A minibinder against stage VI sporulation protein F

The starting design was a 92-residue helical minibinder that lay against stage VI sporulation protein F, from Eubacteriales, mainly by way of its first two helices. The binding effects described here come from computed structures and predicted outcomes, not from experiments.

Target sequence: MNNNQNHHNINQDPRLSNISPLKLKIIKEIASKSKGKSIEEMLPQIMQVNKELQARNISFSKEETALLMDIIEETLPPKDKAKFNMLKGFMK

Starting binder sequence: SLAGLKANISPKLMIAAIIQAFRFMNRLGLPPERQIRMARNASRRLELVSLVVDLREARRRGVGGLEEVIEEAEEELREIQEEEEAEEAAEQ

Structure prediction before any mutation:
């Protein structure tokens, strides 16, 4: 009943209005294609997307990245928040 | 040993790791082969972080015999971080 919230309802957070529609589309496509896969299995998709971003001279800004991370963190249960926070400790 | 151990990685945590990888690859302007290595390191880091958190929780609940495998995972995390810091310093 509650197990399929479709965590993909990213468009419902009002803070997402500060992120370009193209970048939101990219995140939603990656989220959809990553279901049931590891990052290793997603490498061709990640590299193709990065190649397209570089060709258009588009990047995720520090501010956009931080905002997306905050939104994701707020939706995580406590155990996953611990993993998220440890992972954040490796960011520069 | 870490062999055979599986981390619980939620889809949201995986998406967060992918966004971090995009930010990192774009910030440094790396050539494609280096980007692939960075993406693979991100994948392994996410796995190790998730294992360390899960194993620490099991230890907290009273499961014995986990100290060596936790130390092993933490050591591998340190090795990945040191490798990336050394490469980043060499790019300066």

On the binder's first helix, Leu13, Ile15, Ala16, Ile18, Ile19 and Phe22 met a largely hydrophobic target surface that included Ile27, Ile30, Ile46, Phe60, Leu68, Met69 and Phe84. The second helix ran past the target's Ile39, Leu43 and Met47 and on to its Lys83, Met86, Leu87 and Phe90, with salt bridges to Glu40 and Lys83. The third helix contributed Leu77, against target Phe90. Each new design was made from the best so far, called the working design, and compared with it.

The first replacement was N8E, in a binder loop where Asn8 made a backbone hydrogen bond to target Lys83. With it in place, predicted binding was about the same as for the working design, which was retained. Glu8 kept the bond, as one might expect of an interaction that uses the main chain, and the added negative charge brought no evident benefit.

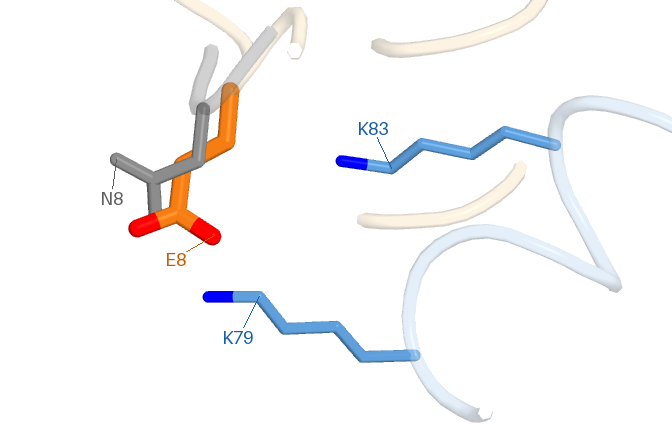
N8E near target Lys79 and Lys83, with the old side chain in gray, the new one in orange and target residues in blue. These views use one predicted model apiece and draw its polar contacts as dashes; a bond that most other predictions lack is treated as absent in the text.

V49L lengthened a side chain on the binder's second helix that rested against target Lys83, Met86, Leu87 and Phe90. In the model it strongly disfavored complex formation, and it was dropped. Leu49 held only Met86 and Phe90, while binder Arg45 lost target Leu87 and binder Val52 lost Met86. The larger residue probably propped the helix away from a surface that valine fitted closely.

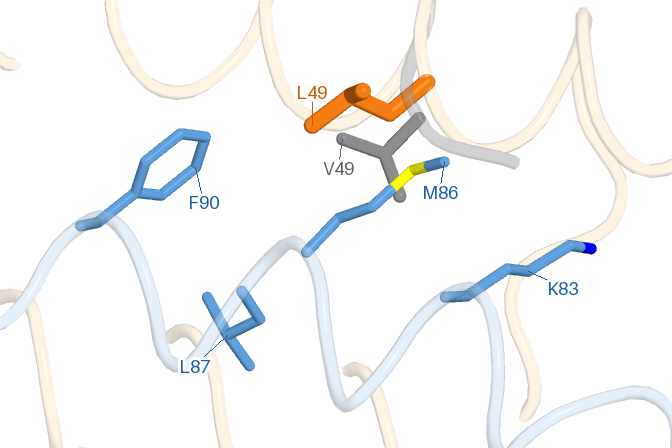
V49L with target Lys83, Met86, Leu87 and Phe90.

L46M, on the same helix, replaced a leucine that only grazed target Ile39 and Leu87. The prediction flagged a loss of affinity, so Leu46 stayed. Met46 packed against both residues, but binder Ile18 lost its hold on Ile39. The methionine may simply have competed for space that was already well used.

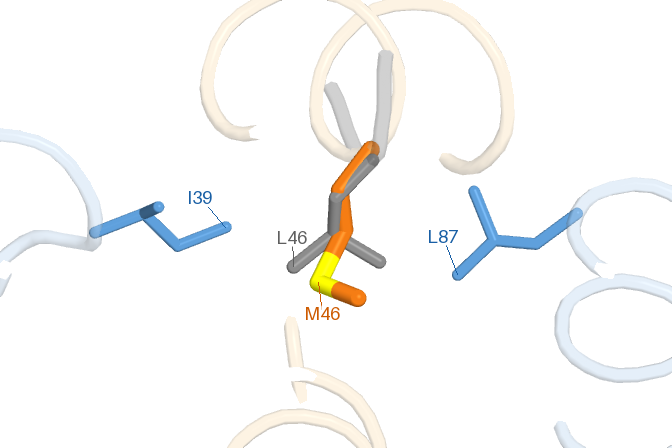
L46M with target Ile39 and Leu87.

R40K altered a second-helix arginine that lay against target Glu40 and Leu43 and formed a salt bridge with the glutamate. The variant's affinity was estimated to be close to that of the working design, and it was not adopted. Lys40 lost the bridge and hardly reached Leu43, which suggests that this ion pair contributed little.

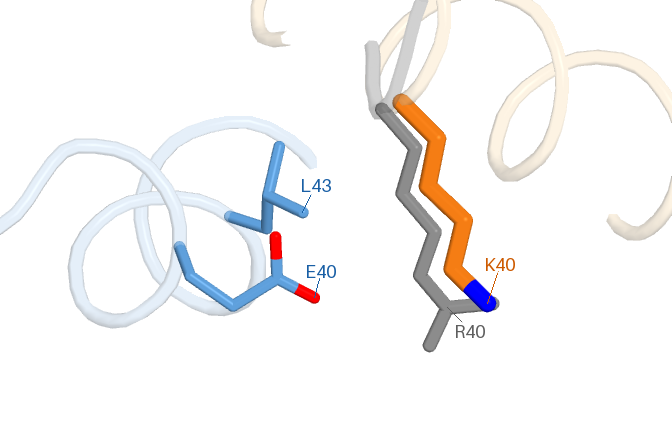
R40K with target Glu40 and Leu43.

I19T put a small polar residue on the binder's first helix, where Ile19 contacted target Ile27, Leu68 and Met69. With threonine there, predicted binding was weaker, and isoleucine was kept. Thr19 still met Leu68 and Met69 and picked up Thr65, but no longer reached Ile27. The shorter side chain probably left this hydrophobic site underfilled.

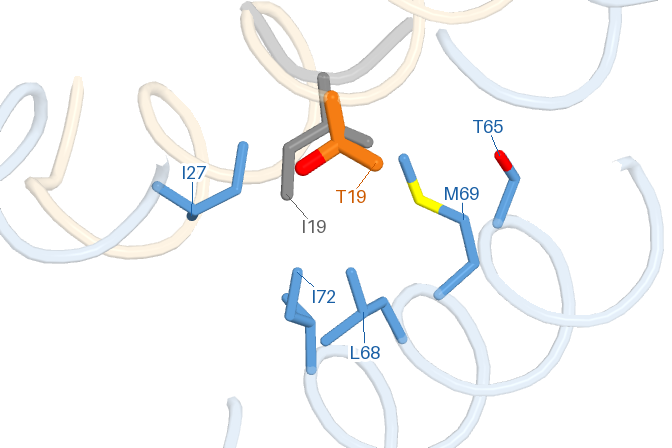
I19T with target Ile27, Thr65, Leu68, Met69 and Ile72.

The next design combined V53T and Q81L. Binder Val53, on the second helix, sat against target Ala82 and Lys83, while Gln81, on the third, brushed Phe90 and Lys92. The pair was predicted to disfavor complex formation and was set aside. Thr53 lost Ala82, and Leu81 gained packing on Phe90. A hydroxyl in place of a packed methyl group could have been costly, but the two effects could not be separated.

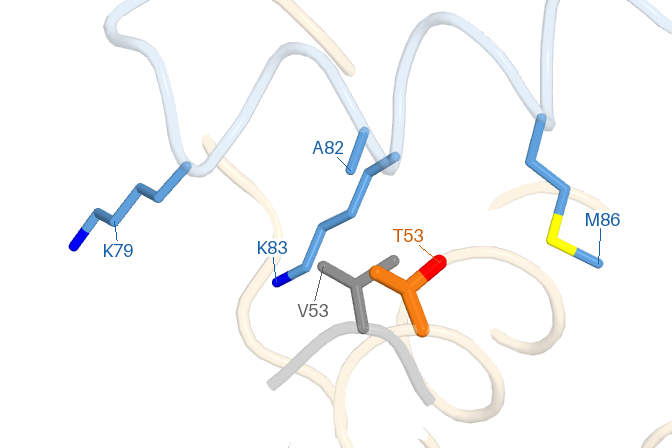
V53T with target Lys79, Ala82, Lys83 and Met86.

L77Y and Q81A both fell on the binder's third helix, where Leu77 leaned on target Phe90 and Gln81 lay just within reach of it. The calculation pointed to a loss of affinity, and neither was kept. Tyr77 still met Phe90, whereas Ala81 had no lasting contact. The binder's second helix also lost packing on target Met86 and Leu87, perhaps displaced by the tyrosine, though either replacement could have been responsible.

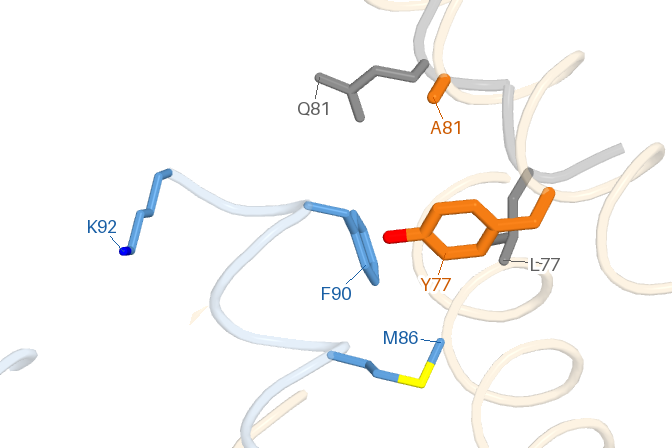
L77Y and Q81A with target Met86, Phe90 and Lys92.

M14F introduced a ring on the first helix, where Met14 lay across target Ser34, Lys37, Ser38 and Ile39. Estimated affinity was close to that of the working design, so methionine remained. Phe14 kept Ser34 and Ile39 and exchanged the other contacts for Met42. This partly polar stretch of the target seemed tolerant of different side chains.

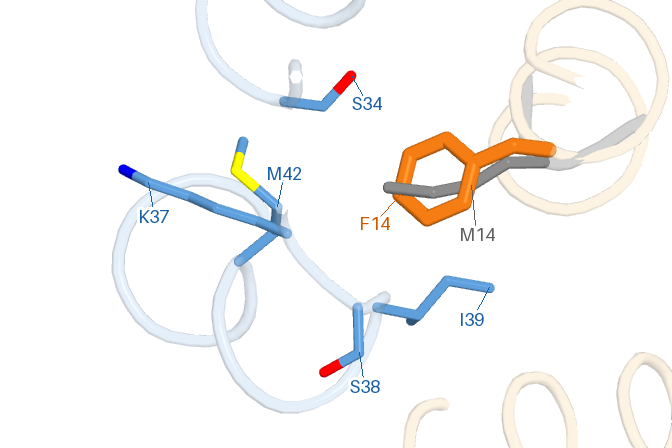
M14F with target Ser34, Lys37, Ser38, Ile39 and Met42.

F22R replaced a first-helix phenylalanine surrounded by target Ile30, Ile46, Val49, Asn50 and Phe60. With arginine in place, binding was predicted to be weaker, and the design was discarded. Arg22 touched only Asn50 and Leu53. A flexible, charged side chain was presumably a poor substitute for a ring in this mostly nonpolar pocket.

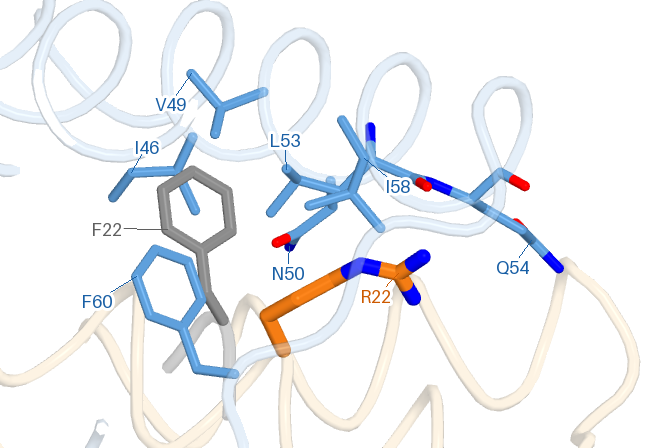
F22R with target Ile46, Val49, Asn50, Leu53 and Phe60.

A39D added a carboxylate on the binder's second helix, where Ala39 made only glancing contact with target Ile39 and Leu43. It was predicted to disfavor the complex strongly and was not kept. Asp39 lay against target Met47, while binder Ile18 lost target Ile39 and binder Phe22 lost Ile46. The alanine's sparse contacts probably concealed a tight, hydrophobic spot with little room for a charged group.

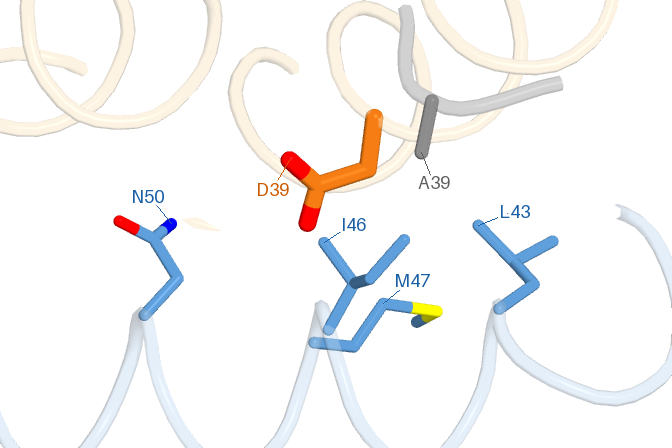
A39D with target Leu43, Ile46, Met47 and Asn50.

S10Y enlarged a residue in the loop before the binder's first helix, where Ser10 skimmed target Leu76 and Asp80. The model flagged an affinity loss, so serine stayed. Tyr10 found no stable partner, and binder Ile18, Gln20 and Arg23 lost target Ile39, Met69 and Ser61, respectively. Serine often caps the start of a helix, and losing such a cap may have unsettled this one.

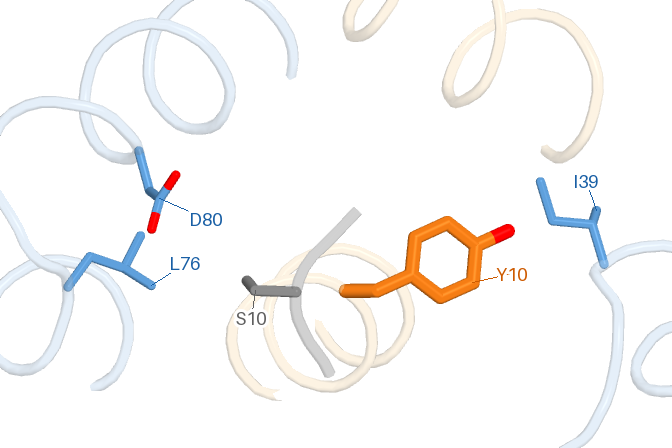
S10Y with target Ile39, Leu76 and Asp80.

I36R changed a second-helix isoleucine that rested on target Met47. The variant's estimated affinity was about that of the working design, which stood unchanged. Arg36 also rested on Met47, probably supplying enough nonpolar surface through its aliphatic stem.

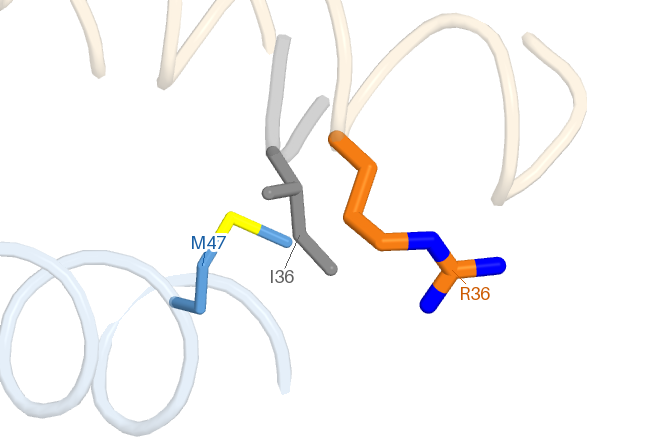
I36R with target Met47.

L28P lay in the loop between the binder's first two helices, where Leu28 had no sustained contact with the target. With proline in place, predicted binding was stronger, and this became the working design. Pro28 made no sustained contact either, but binder residues 14 and 18 shifted from target Ile39 to Met42, and binder Ile9 reached Ile39. Proline may have stiffened the loop and adjusted how the helices sat, although the contacts alone did not explain the gain.

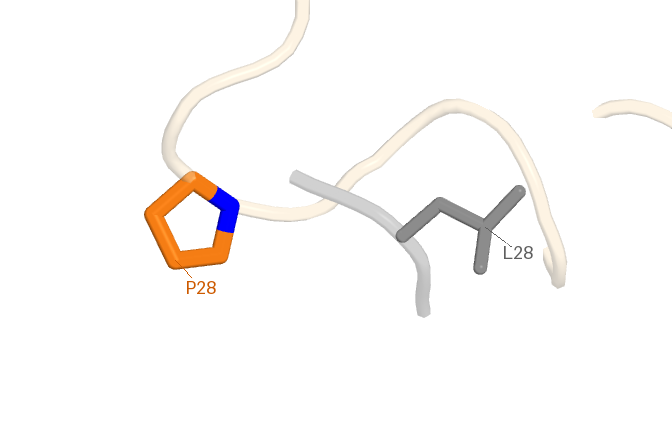
L28P, with no target residue near enough to be drawn.

F22R was then tried on this background, where binder Phe22 contacted target Ile30, Ile46, Val49, Asn50 and Leu53. It was predicted to disfavor complex formation, and phenylalanine was retained. This time Arg22 hydrogen-bonded to Asn50 and the backbone of target Ile58, but it gave up Ile30 and Ile46. Polar bonds apparently could not make up for the ring's hydrophobic packing.

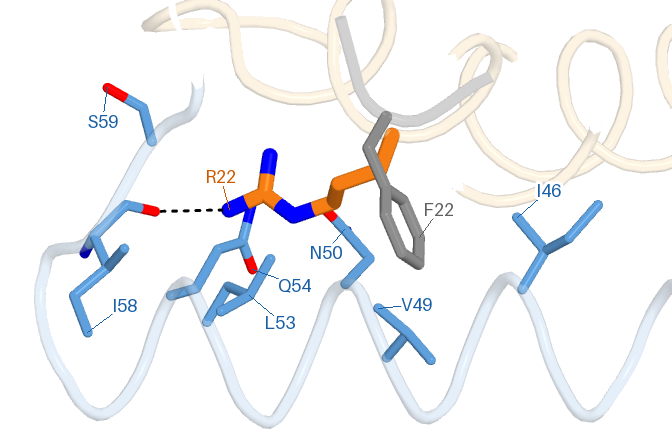
F22R with target Ile46, Val49, Asn50, Leu53 and Ile58.

M14Q and R45M were made together. Binder Met14 now touched target Met42, and Arg45, on the second helix, lay along target Leu87 and Phe90. The prediction indicated an affinity gain, and both joined Pro28 in the working design. Gln14 hydrogen-bonded to the backbone of target Lys37, while Met45 packed against Phe90 and Met91. Glutamine plausibly suited the polar loop, and methionine the nonpolar patch, but neither was tested alone, so the credit belonged to the pair.

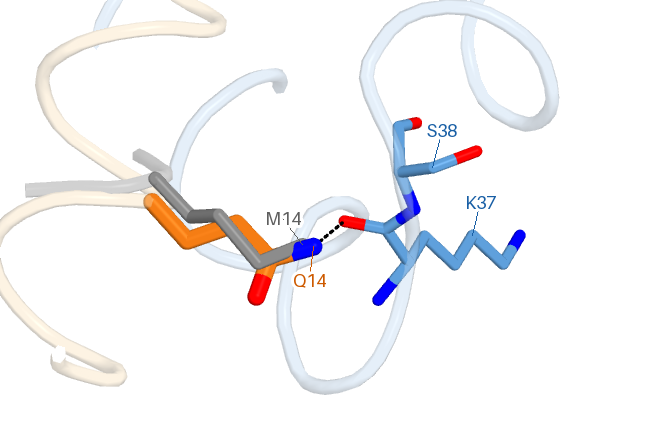
M14Q with target Lys37 and Ser38.

I19V removed a single carbon from binder Ile19, which by now contacted target Ile27 and Ile72. Affinity was estimated to be lower than for the working design, and isoleucine stayed. Val19 kept Ile27 and met Thr65, Leu68 and Met69, but lost Ile72. Since nonpolar valine fell short as threonine had, the site probably needed isoleucine's full length.

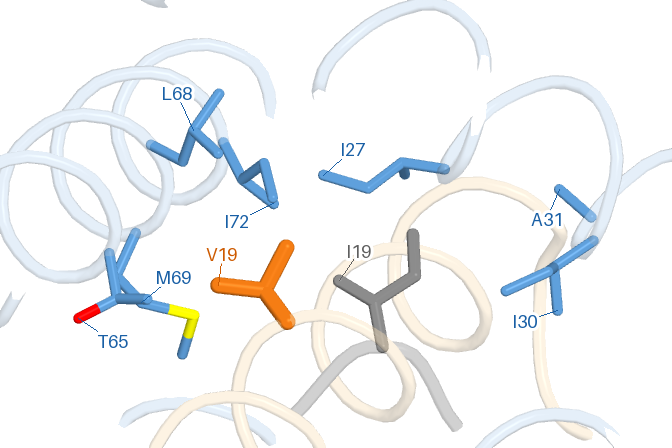
I19V with target Ile27, Thr65, Leu68, Met69 and Ile72.

L13R was paired with P32A. Binder Leu13, on the first helix, lay against target Asp80, Lys83 and Phe84, and Pro32, on the second, against Met47. With both in place, predicted binding was much weaker, and neither was carried forward. Arg13 formed a salt bridge with Asp80 but lost Phe84 and brought its positive charge close to Lys83, while Ala32 scarcely reached Met47. Repulsion and lost packing were both plausible causes, and the blame could not be divided.

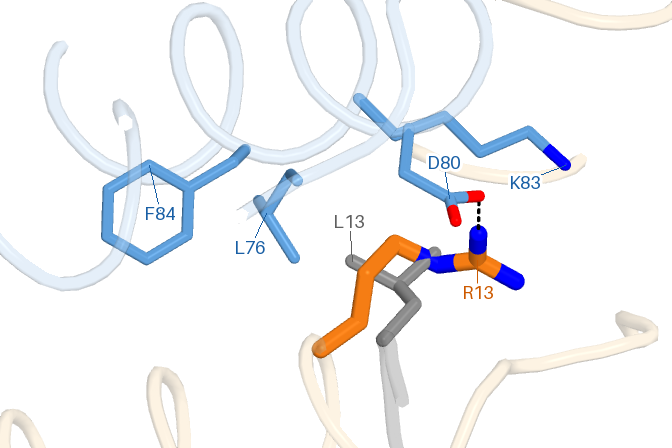
L13R with target Leu76, Asp80, Lys83 and Phe84.

F24R replaced a first-helix ring that touched Met91, near the end of the target chain. In the model it left complex formation essentially unaffected, and it was not adopted. Arg24 kept Met91 and added a hydrogen bond to the backbone of target Lys92. Unlike position 22, this site seemed not to depend on an aromatic ring.

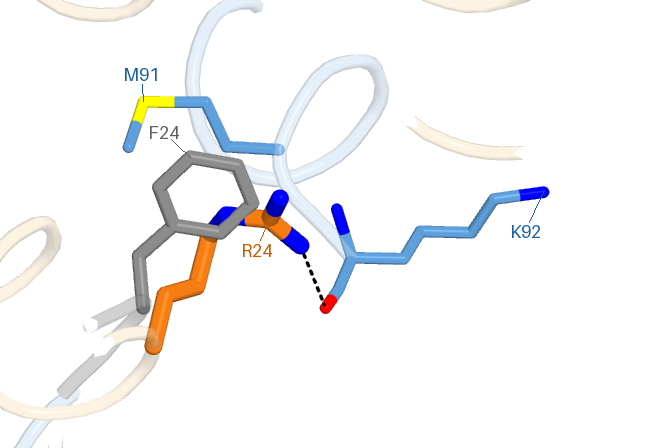
F24R with target Met91 and Lys92.

R23L changed the neighboring binder arginine, which touched target Thr65 and hydrogen-bonded to the backbone of Lys92. The calculation flagged a gain in affinity, and the replacement was kept. Leu23 gave up the bond but settled among target Phe60, Thr65, Leu68 and Met69. Binder Gln20 also gained target Phe84 and Leu87, and Phe22 gained Ile26. Leucine probably filled a hydrophobic hollow that arginine had left largely unused.

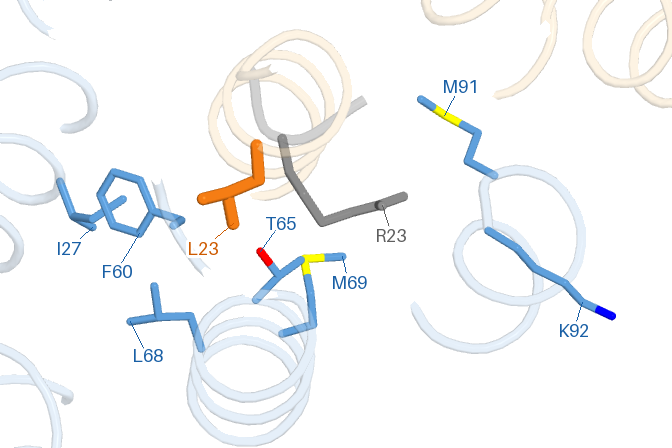
R23L with target Phe60, Thr65, Leu68, Met69 and Lys92.

That design, carrying M14Q, R23L, L28P and R45M, was the best overall. It was predicted to bind far better than the starting design, with a confidently modelled interface.

Final binder sequence: SLAGLKANISPKLQIAAIIQAFLFMNRPGLPPERQIRMARNASRMLELVSLVVDLREARRRGVGGLEEVIEEAEEELREIQEEEEAEEAAEQ

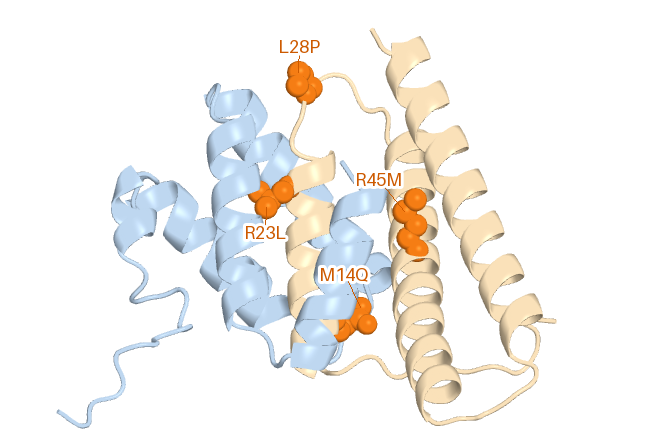
The whole final complex, with the target in pale blue, the binder in pale orange and the side chains that differ from the start as orange spheres.

For this target, the predictions favored a well-fitted hydrophobic face on the binder's first helix. That meant isoleucine at 19 to reach target Ile27 and Ile72, phenylalanine at 22 among Ile30, Ile46 and Phe60, and leucine at 23 against Phe60, Leu68 and Met69. On the second helix they favored a small, uncharged residue at 39 beside target Leu43, leucine at 46, and compact valine at 49 against Lys83, Met86 and Leu87. Proline at 28 helped without direct contact, and glutamine at 14 with methionine at 45 helped as a pair. Binder Leu13, Pro32, Val53 and Leu77 looked worth keeping, though each was changed only alongside another residue, and positions 8, 24, 36 and 40 tolerated the replacements tried.

The predictions argued against charge at binder positions 22 and 39, a shorter side chain at 19, a longer one at 49, and a bulky ring in place of Ser10. New hydrogen bonds and salt bridges did not rescue designs that gave up hydrophobic packing, so the modelled preference was to fill the target's nonpolar hollows first, with side chains of the right size.